# Fitting an antibody to a DUF2283 domain-containing protein

How can an antibody cover exposed hydrophobic side chains while satisfying the polar groups beside them? This site on a DUF2283 domain-containing protein from Pseudomonadota mixes tryptophan, leucine and isoleucine with amides and carboxylates, across strands and loops.

Target: MKITYDDQDDILHIEFSKEPIIKDVSHGWNVNIGFGTKGIVEITILEAKAGGYWPLENAKELLLLAA

Starting antibody Fv: VH: EVQLVQSGAEVKKPGESLKISCKGSGDSKVRLNTGWVRQMPGKGLEWMGLISEDDGATEYSPSFQGQVTISADKSITTAYLQWSSLKASDTAMYYCARSFGRSPLILYSWGQGTLVTVSS VL: DIVMTQTPLSSPVTLGQPASISCRSSQSLLNSDGKILLSWLQQRPGQPPRLLIYEASNRHSGVPDRFSGSGAGTDFTLKISRVEAEDVGVYYCMQTVQFPLTFGGGTKVEIK

The two are predicted to dock like this:
Amino acid sequence: MKITYDDQDDILHIEFSKEPIIKDVSHGWNVNIGFGTKGIVEITILEAKAGGYWPLENAKELLLLAA
Amino acid sequence: EVQLVQSGAEVKKPGESLKISCKGSGDSKVRLNTGWVRQMPGKGLEWMGLISEDDGATEYSPSFQGQVTISADKSITTAYLQWSSLKASDTAMYYCARSFGRSPLILYSWGQGTLVTVSS
Amino acid sequence: DIVMTQTPLSSPVTLGQPASISCRSSQSLLNSDGKILLSWLQQRPGQPPRLLIYEASNRHSGVPDRFSGSGAGTDFTLKISRVEAEDVGVYYCMQTVQFPLTFGGGTKVEIK
Repeated sequence: MKITYDDQDDILHIEFSKEPIIKDVSHGWNVNIGFGTKGIVEITILEAKAGGYWPLENAKELLLLAA
Repeated sequence: EVQLVQSGAEVKKPGESLKISCKGSGDSKVRLNTGWVRQMPGKGLEWMGLISEDDGATEYSPSFQGQVTISADKSITTAYLQWSSLKASDTAMYYCARSFGRSPLILYSWGQGTLVTVSS
Repeated sequence: DIVMTQTPLSSPVTLGQPASISCRSSQSLLNSDGKILLSWLQQRPGQPPRLLIYEASNRHSGVPDRFSGSGAGTDFTLKISRVEAEDVGVYYCMQTVQFPLTFGGGTKVEIK
């Protein structure tokens, strides 16, 4: 699992695998979840700090989706 | 904040070609879908089409199919709208707008617009 | 194509008074996930459109709470509870449930 936070643009990116993404789902305007054949491949969140997802202790529900 | 920056205003003659651009900043890890919208002087908004920047897939409104080309360069987070031969009726303001992901589309960010004037 | 019809065409209002804008779609804007794919845009004079409301009722980041959206099925409403000078402009509804994306004709809000 690779986690990247872009402080300049307030973008949180969580990579769970390197699988090709075959489907994606958006929640609201700012949350996108990419899926592969075996489950979630990545989660990307715009305005992550402003929305309460960053720092990561504030995003426990997102991390549980990977379990 | 992600900002969309469009190329500057253009004054052209009928029959000339044109390619205008829409550049995002600082979001190379974001899968983006860029749409183009026309606003003729004093008129409402018209959907032209969309490009998914990750795989280059396009959708064109039937009214604009074959009239313009939508393209993108993912490496510099830039989408393009181009005409091979402009007409006077192409005089309008052109906006780009971006959605995060493909389903659903929510156009959360808009460029400042590019004014295209086509006159003899 | 989904036809989006807005009323009124123009809405002159007194500062501090409410404004209400209607949008009707020719078919349901509900997608398979139960989301209503109706957005409201604001275009201030000389400016690009900006997103106000997404999914019929959710305010976009930075939009004042005097803006509210409601509706379901094919009938939608944007309300401004207390119109301010900065609210002058044209408001558009837009559906994103199917291609081509389509807009309402716009409603001009102006101060009288």

All structures and binding effects here come from computation, not measurement. HC and LC mark the antibody's heavy and light chains, each numbered sequentially; residues without a prefix belong to the target. Each round mutates the incumbent, the best design so far.

## Round 1: HC G26→A / HC R31→K

What do alanine and lysine do in CDR-H1? The calculation is indifferent, so the start remains the incumbent. HC R31 lies against I21, hydrogen-bonds to N32 and forms a salt bridge with E42. Lysine keeps only the bridge, while alanine loses a faint touch on D9. The charge pair may be what matters most.

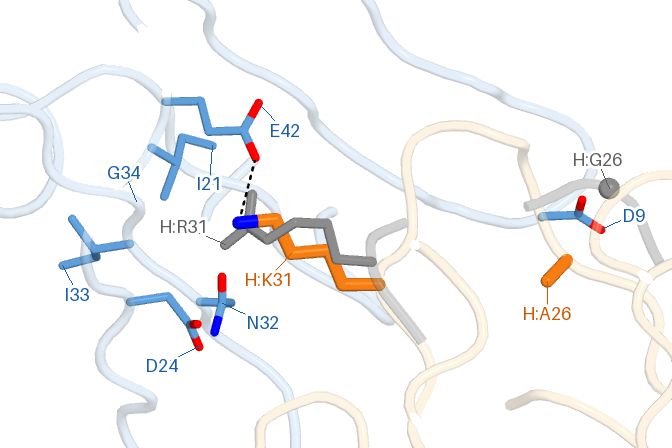
HC G26→A / HC R31→K near D9, I21, N32 and E42, with old side chains gray, new ones orange and target residues blue. Each close-up shows one of several predicted models, with close polar atoms joined by dashes; the text follows the consensus of the predictions, so the two can differ.

## Round 2: HC L32→F / HC G101→N / HC P104→N

How do a phenylalanine and two asparagines fare? They are favored by the calculation and carried forward. HC F32 reaches L46, where leucine had no lasting contact. HC N101 hydrogen-bonds to N32, which glycine only grazed, and HC N104 keeps proline's S26 contact while bonding to the G28 backbone.

Nearby, HC V30 shifts from I11 and L46 to T44, and HC R31 trades its N32 bond for a D24 salt bridge. No single mutation can claim the gain.

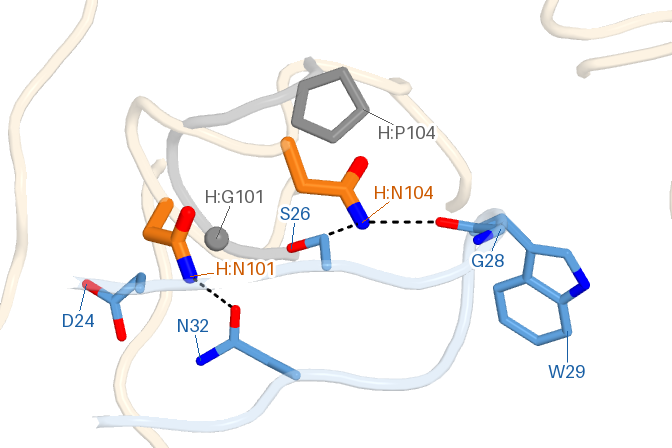
HC G101→N / HC P104→N beside S26, G28 and N32.

## Round 3: HC F100→L

Does this CDR-H3 position prefer phenylalanine or leucine? The calculation favors leucine, which joins the incumbent. Both contact N30, V31, N32, T44 and L46, so the smaller, branched side chain perhaps fits that surface more comfortably. Packing against S26 passes from HC N104 to HC N101, and the G28 bond disappears.

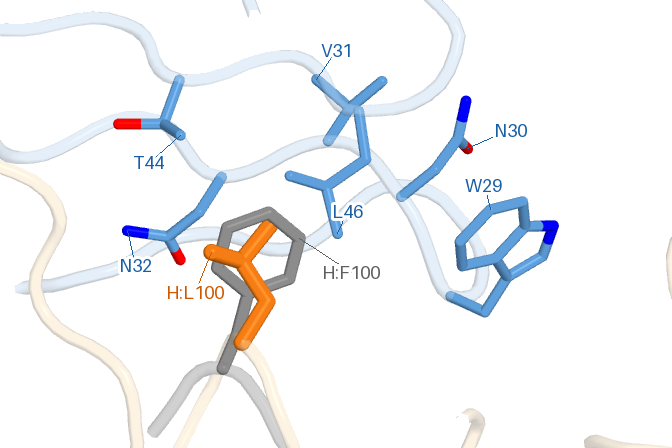
HC F100→L among N30, V31, N32, T44 and L46.

## Round 4: HC N101→W / LC Y54→N

What if one chain gains an aromatic residue and the other loses one? The pair is strongly disfavored. Tryptophan rests on D24, giving up the S26 contact and N32 bond. LC N54 only brushes G28 and W29, which tyrosine covered. Contacts with I21 and T44 also go, and a new HC R102 bridge to D24 evidently cannot compensate.

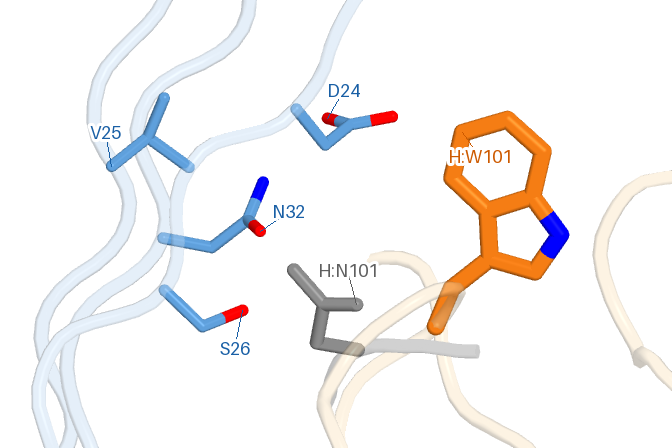
HC N101→W near D24, S26 and N32.

## Round 5: HC F32→L / LC H60→A

Can leucine and alanine replace two rings? The calculation disfavors the exchange. HC F32 lay against L46 and LC H60 against W29; neither replacement holds a contact. Although LC S61 now meets W29, reduced hydrophobic cover is a plausible cost.

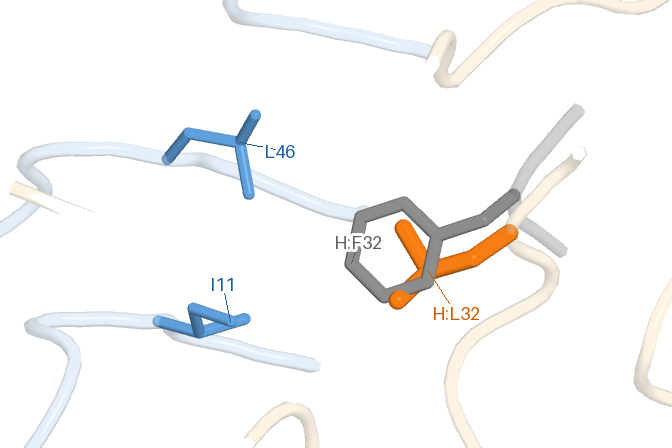
HC F32→L near I11 and L46.

## Round 6: HC R31→K / HC L100→F / HC N101→G

What happens when lysine accompanies two starting residues? This variant is disfavored. Lysine keeps the E42 bridge but releases I21 and D24, and glycine gives up the N32 bond. Phenylalanine touches the same residues as leucine, though round 3 suggests it contributes to the decline.

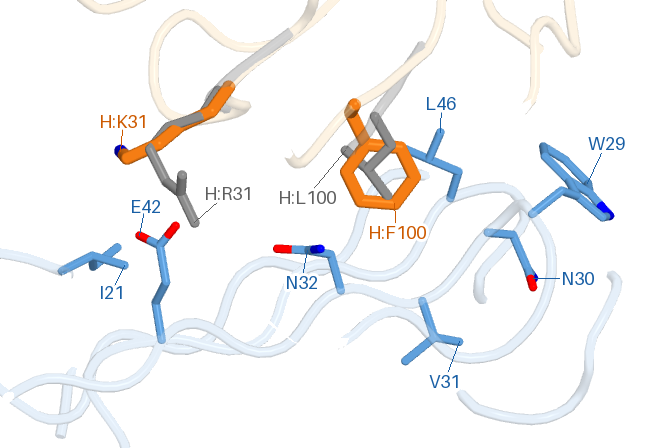
HC R31→K / HC L100→F with I21, N32, E42 and L46.

## Round 7: HC N101→G / HC Y108→H

How does CDR-H3 respond to glycine and histidine? The result is about level, and the incumbent stays. Histidine retains tyrosine's contact with W29 but misses L46, while glycine loses the N32 bond. New hydrogen bonds from HC R102 to D24 and HC S103 to S26 may offset these losses.

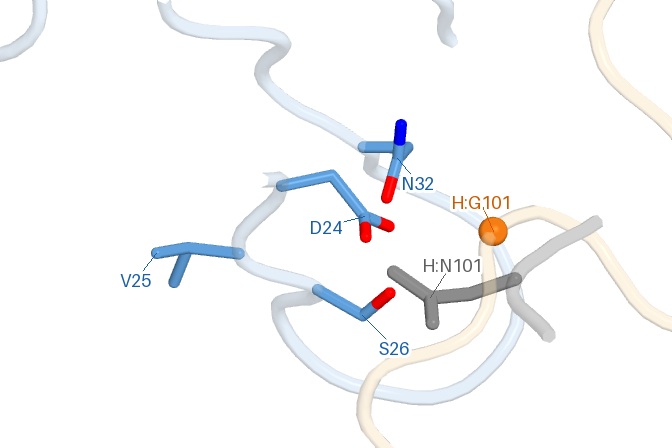
HC N101→G beside D24, S26 and N32.

## Round 8: HC D27→R / HC Y108→P / LC Y54→T

What follows from reversing a charge and replacing two tyrosines? The calculation heavily disfavors the combination. Proline keeps W29 but loses L46, threonine leaves G28 and W29, and CDR-H3 bonds to S26 and N32 vanish. HC R27 makes a backbone bond to D6, which aspartate only skimmed. Lost aromatic cover or proline's constrained backbone could be responsible.

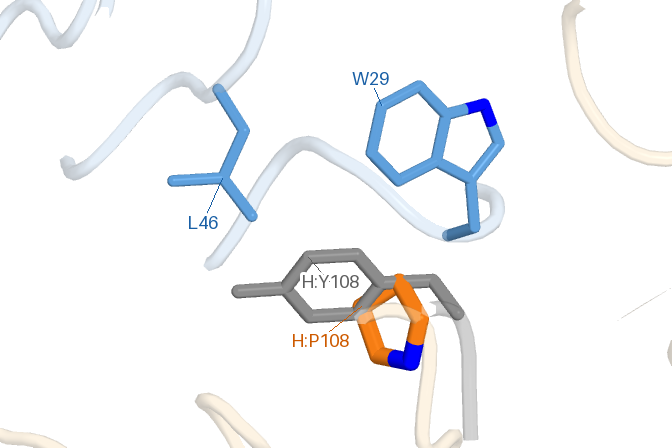
HC Y108→P beside W29 and L46.

## Round 9: HC S52→Y / LC H60→F

Do tyrosine and phenylalanine change the ranking? Hardly, and neither is kept. Neither serine nor tyrosine at HC 52 engages the target. Phenylalanine meets W29 as histidine did, suggesting that either ring serves. The HC N101 bond to N32 lapses without evident cost.

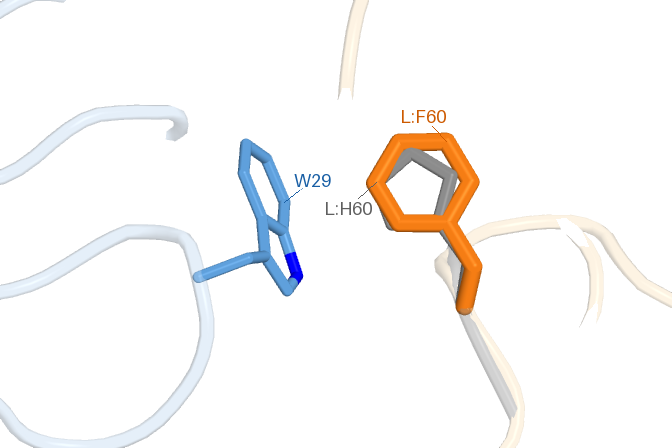
LC H60→F beside W29.

## Round 10: HC Y108→V

Can valine stand in for tyrosine? It is disfavored by the calculation. Valine touches W29 but no longer L46, and new contacts from HC E1 to D9 and HC V2 to I11 do not rescue it. Histidine also missed L46 in the level, paired result of round 7, so a flat ring may matter as well as reach.

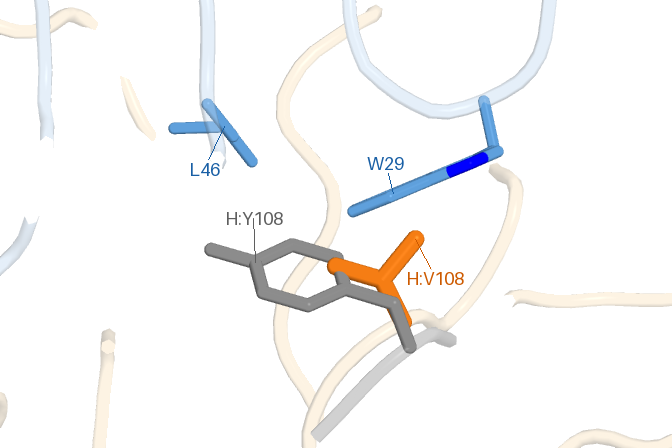
HC Y108→V near W29 and L46.

## Round 11: HC G26→N / HC L100→F

What about asparagine in CDR-H1 with phenylalanine in CDR-H3? The calculation disfavors them. Asparagine loses the backbone bond that HC G26 makes to D9 in the incumbent. Phenylalanine keeps leucine's partners, but HC N101 stops packing against S26. The result agrees with round 3, though either mutation may contribute.

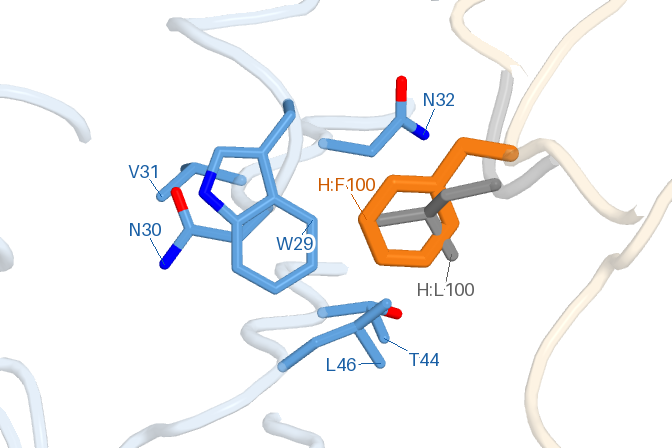
HC L100→F among N30, V31, N32, T44 and L46.

## Round 12: HC Y108→F / LC K35→G

Does removing a hydroxyl and a lysine side chain matter? The calculation sees little difference, leaving the incumbent in place. Phenylalanine spans W29 and L46 just as tyrosine does, while glycine drops lysine's bond to the S26 backbone. Both the hydroxyl and that bond appear dispensable.

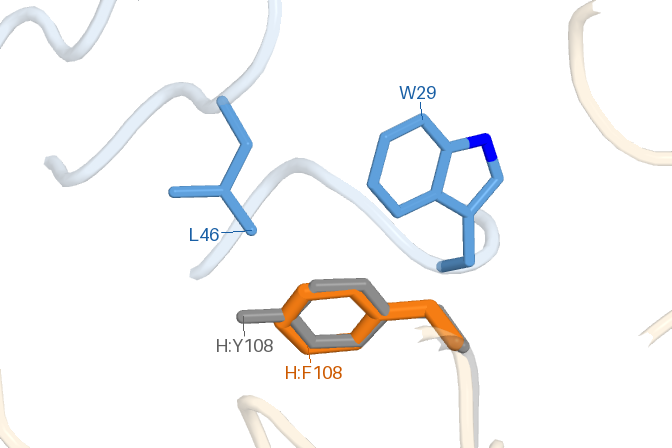
HC Y108→F with W29 and L46.

## Round 13: HC N101→G / LC L37→Q

How does glycine fare alongside a light-chain glutamine? This pair is favored and becomes the incumbent. Glycine surrenders the S26 contact and N32 bond, while D24 exchanges its HC R31 bridge for backbone bonds with HC R102 and HC S103.

Neither residue at LC 37 holds a target contact, so contacts cannot explain its role. Glycine also appeared in rounds 6 and 7 without a gain, so the credit stays with the pair.

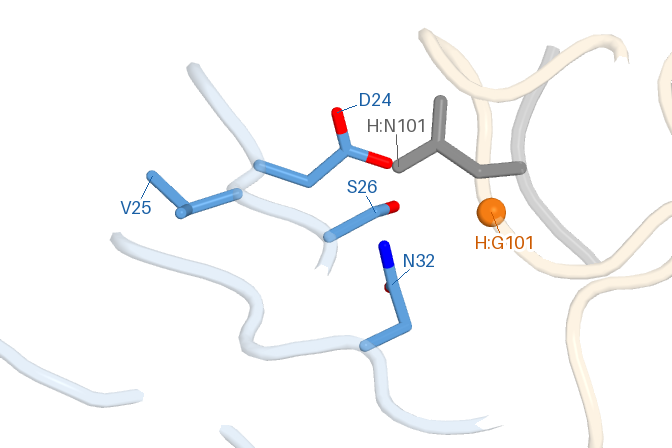
HC N101→G near D24, S26 and N32.

## Round 14: HC G101→R

Does arginine suit a position near two carboxylates? The calculation disfavors it. Where glycine made only glancing contact, arginine presses on D24 and N32 and bridges to D24 and E42. However, HC R31 loses I21 and E42. The arginines seem to compete, so new salt bridges displace existing interactions.

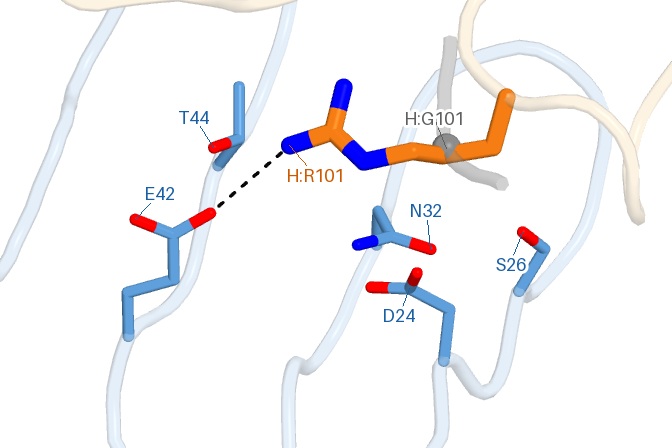
HC G101→R among D24, N32 and E42.

## Round 15: HC K29→L

What does swapping lysine for leucine do? The ranking barely moves, and lysine stays. Leucine removes a positive charge near K2, keeps H13 and adds T4. The contacts do not explain why this brings no gain; water may already screen the repulsion.

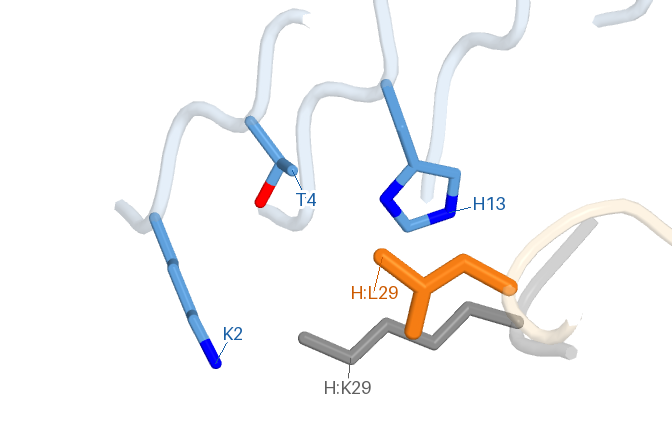
HC K29→L beside K2, T4 and H13.

## Round 16: HC F32→W

Does a larger ring make a difference here? It is neither favored nor disfavored, so phenylalanine remains. Tryptophan keeps L46 and also reaches I11, suggesting that covering L46 is enough.

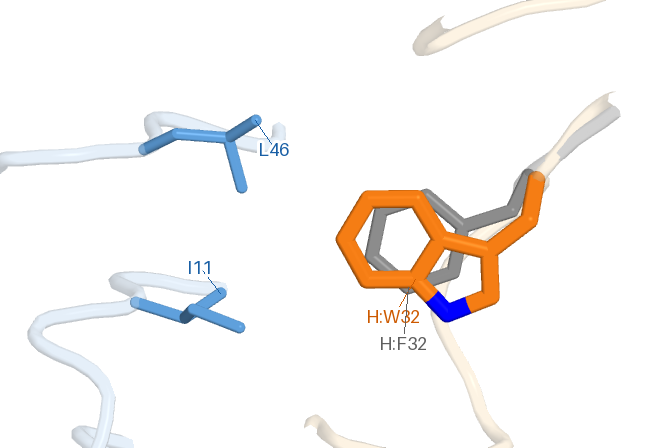
HC F32→W with I11 and L46.

## HC L32→F / HC F100→L / HC P104→N / LC L37→Q

The best design is the incumbent from round 13, carrying these mutations with HC 101 back at glycine. The calculation strongly favors it over the start, although its predicted interface is only moderately confident.

Final Fv: VH: EVQLVQSGAEVKKPGESLKISCKGSGDSKVRFNTGWVRQMPGKGLEWMGLISEDDGATEYSPSFQGQVTISADKSITTAYLQWSSLKASDTAMYYCARSLGRSNLILYSWGQGTLVTVSS VL: DIVMTQTPLSSPVTLGQPASISCRSSQSLLNSDGKIQLSWLQQRPGQPPRLLIYEASNRHSGVPDRFSGSGAGTDFTLKISRVEAEDVGVYYCMQTVQFPLTFGGGTKVEIK

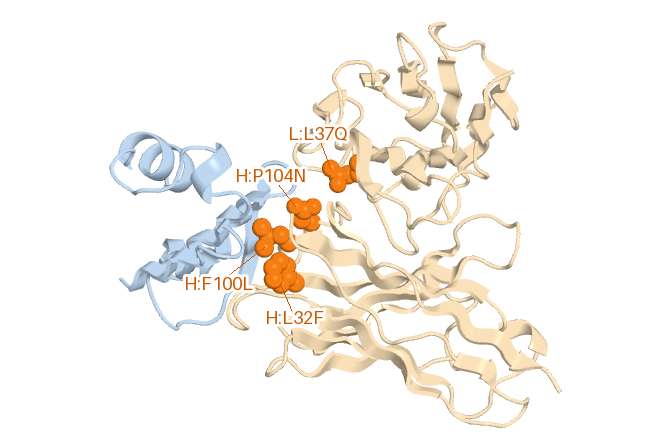
The final complex, with the target pale blue, the antibody pale orange and side chains that differ from the start as orange spheres.

## What this target wants

The predictions favor rings around W29 and L46: tyrosine at LC 54, histidine or phenylalanine at LC 60, tyrosine or phenylalanine at HC 108, and phenylalanine or tryptophan at HC 32. Much of that evidence comes from combined mutations. At HC 100, against the strand surface, leucine is favored over phenylalanine on its own.

On the polar side, the favored arrangement pairs a positive HC 31 with E42 and offers CDR-H3 hydrogen bonds to the stretch from D24 to G28. HC 101 stays small, with glycine best when accompanied by LC Q37. The predictions argue against bulky residues at HC 101, a second arginine competing for E42, and stripping the rings that surround W29.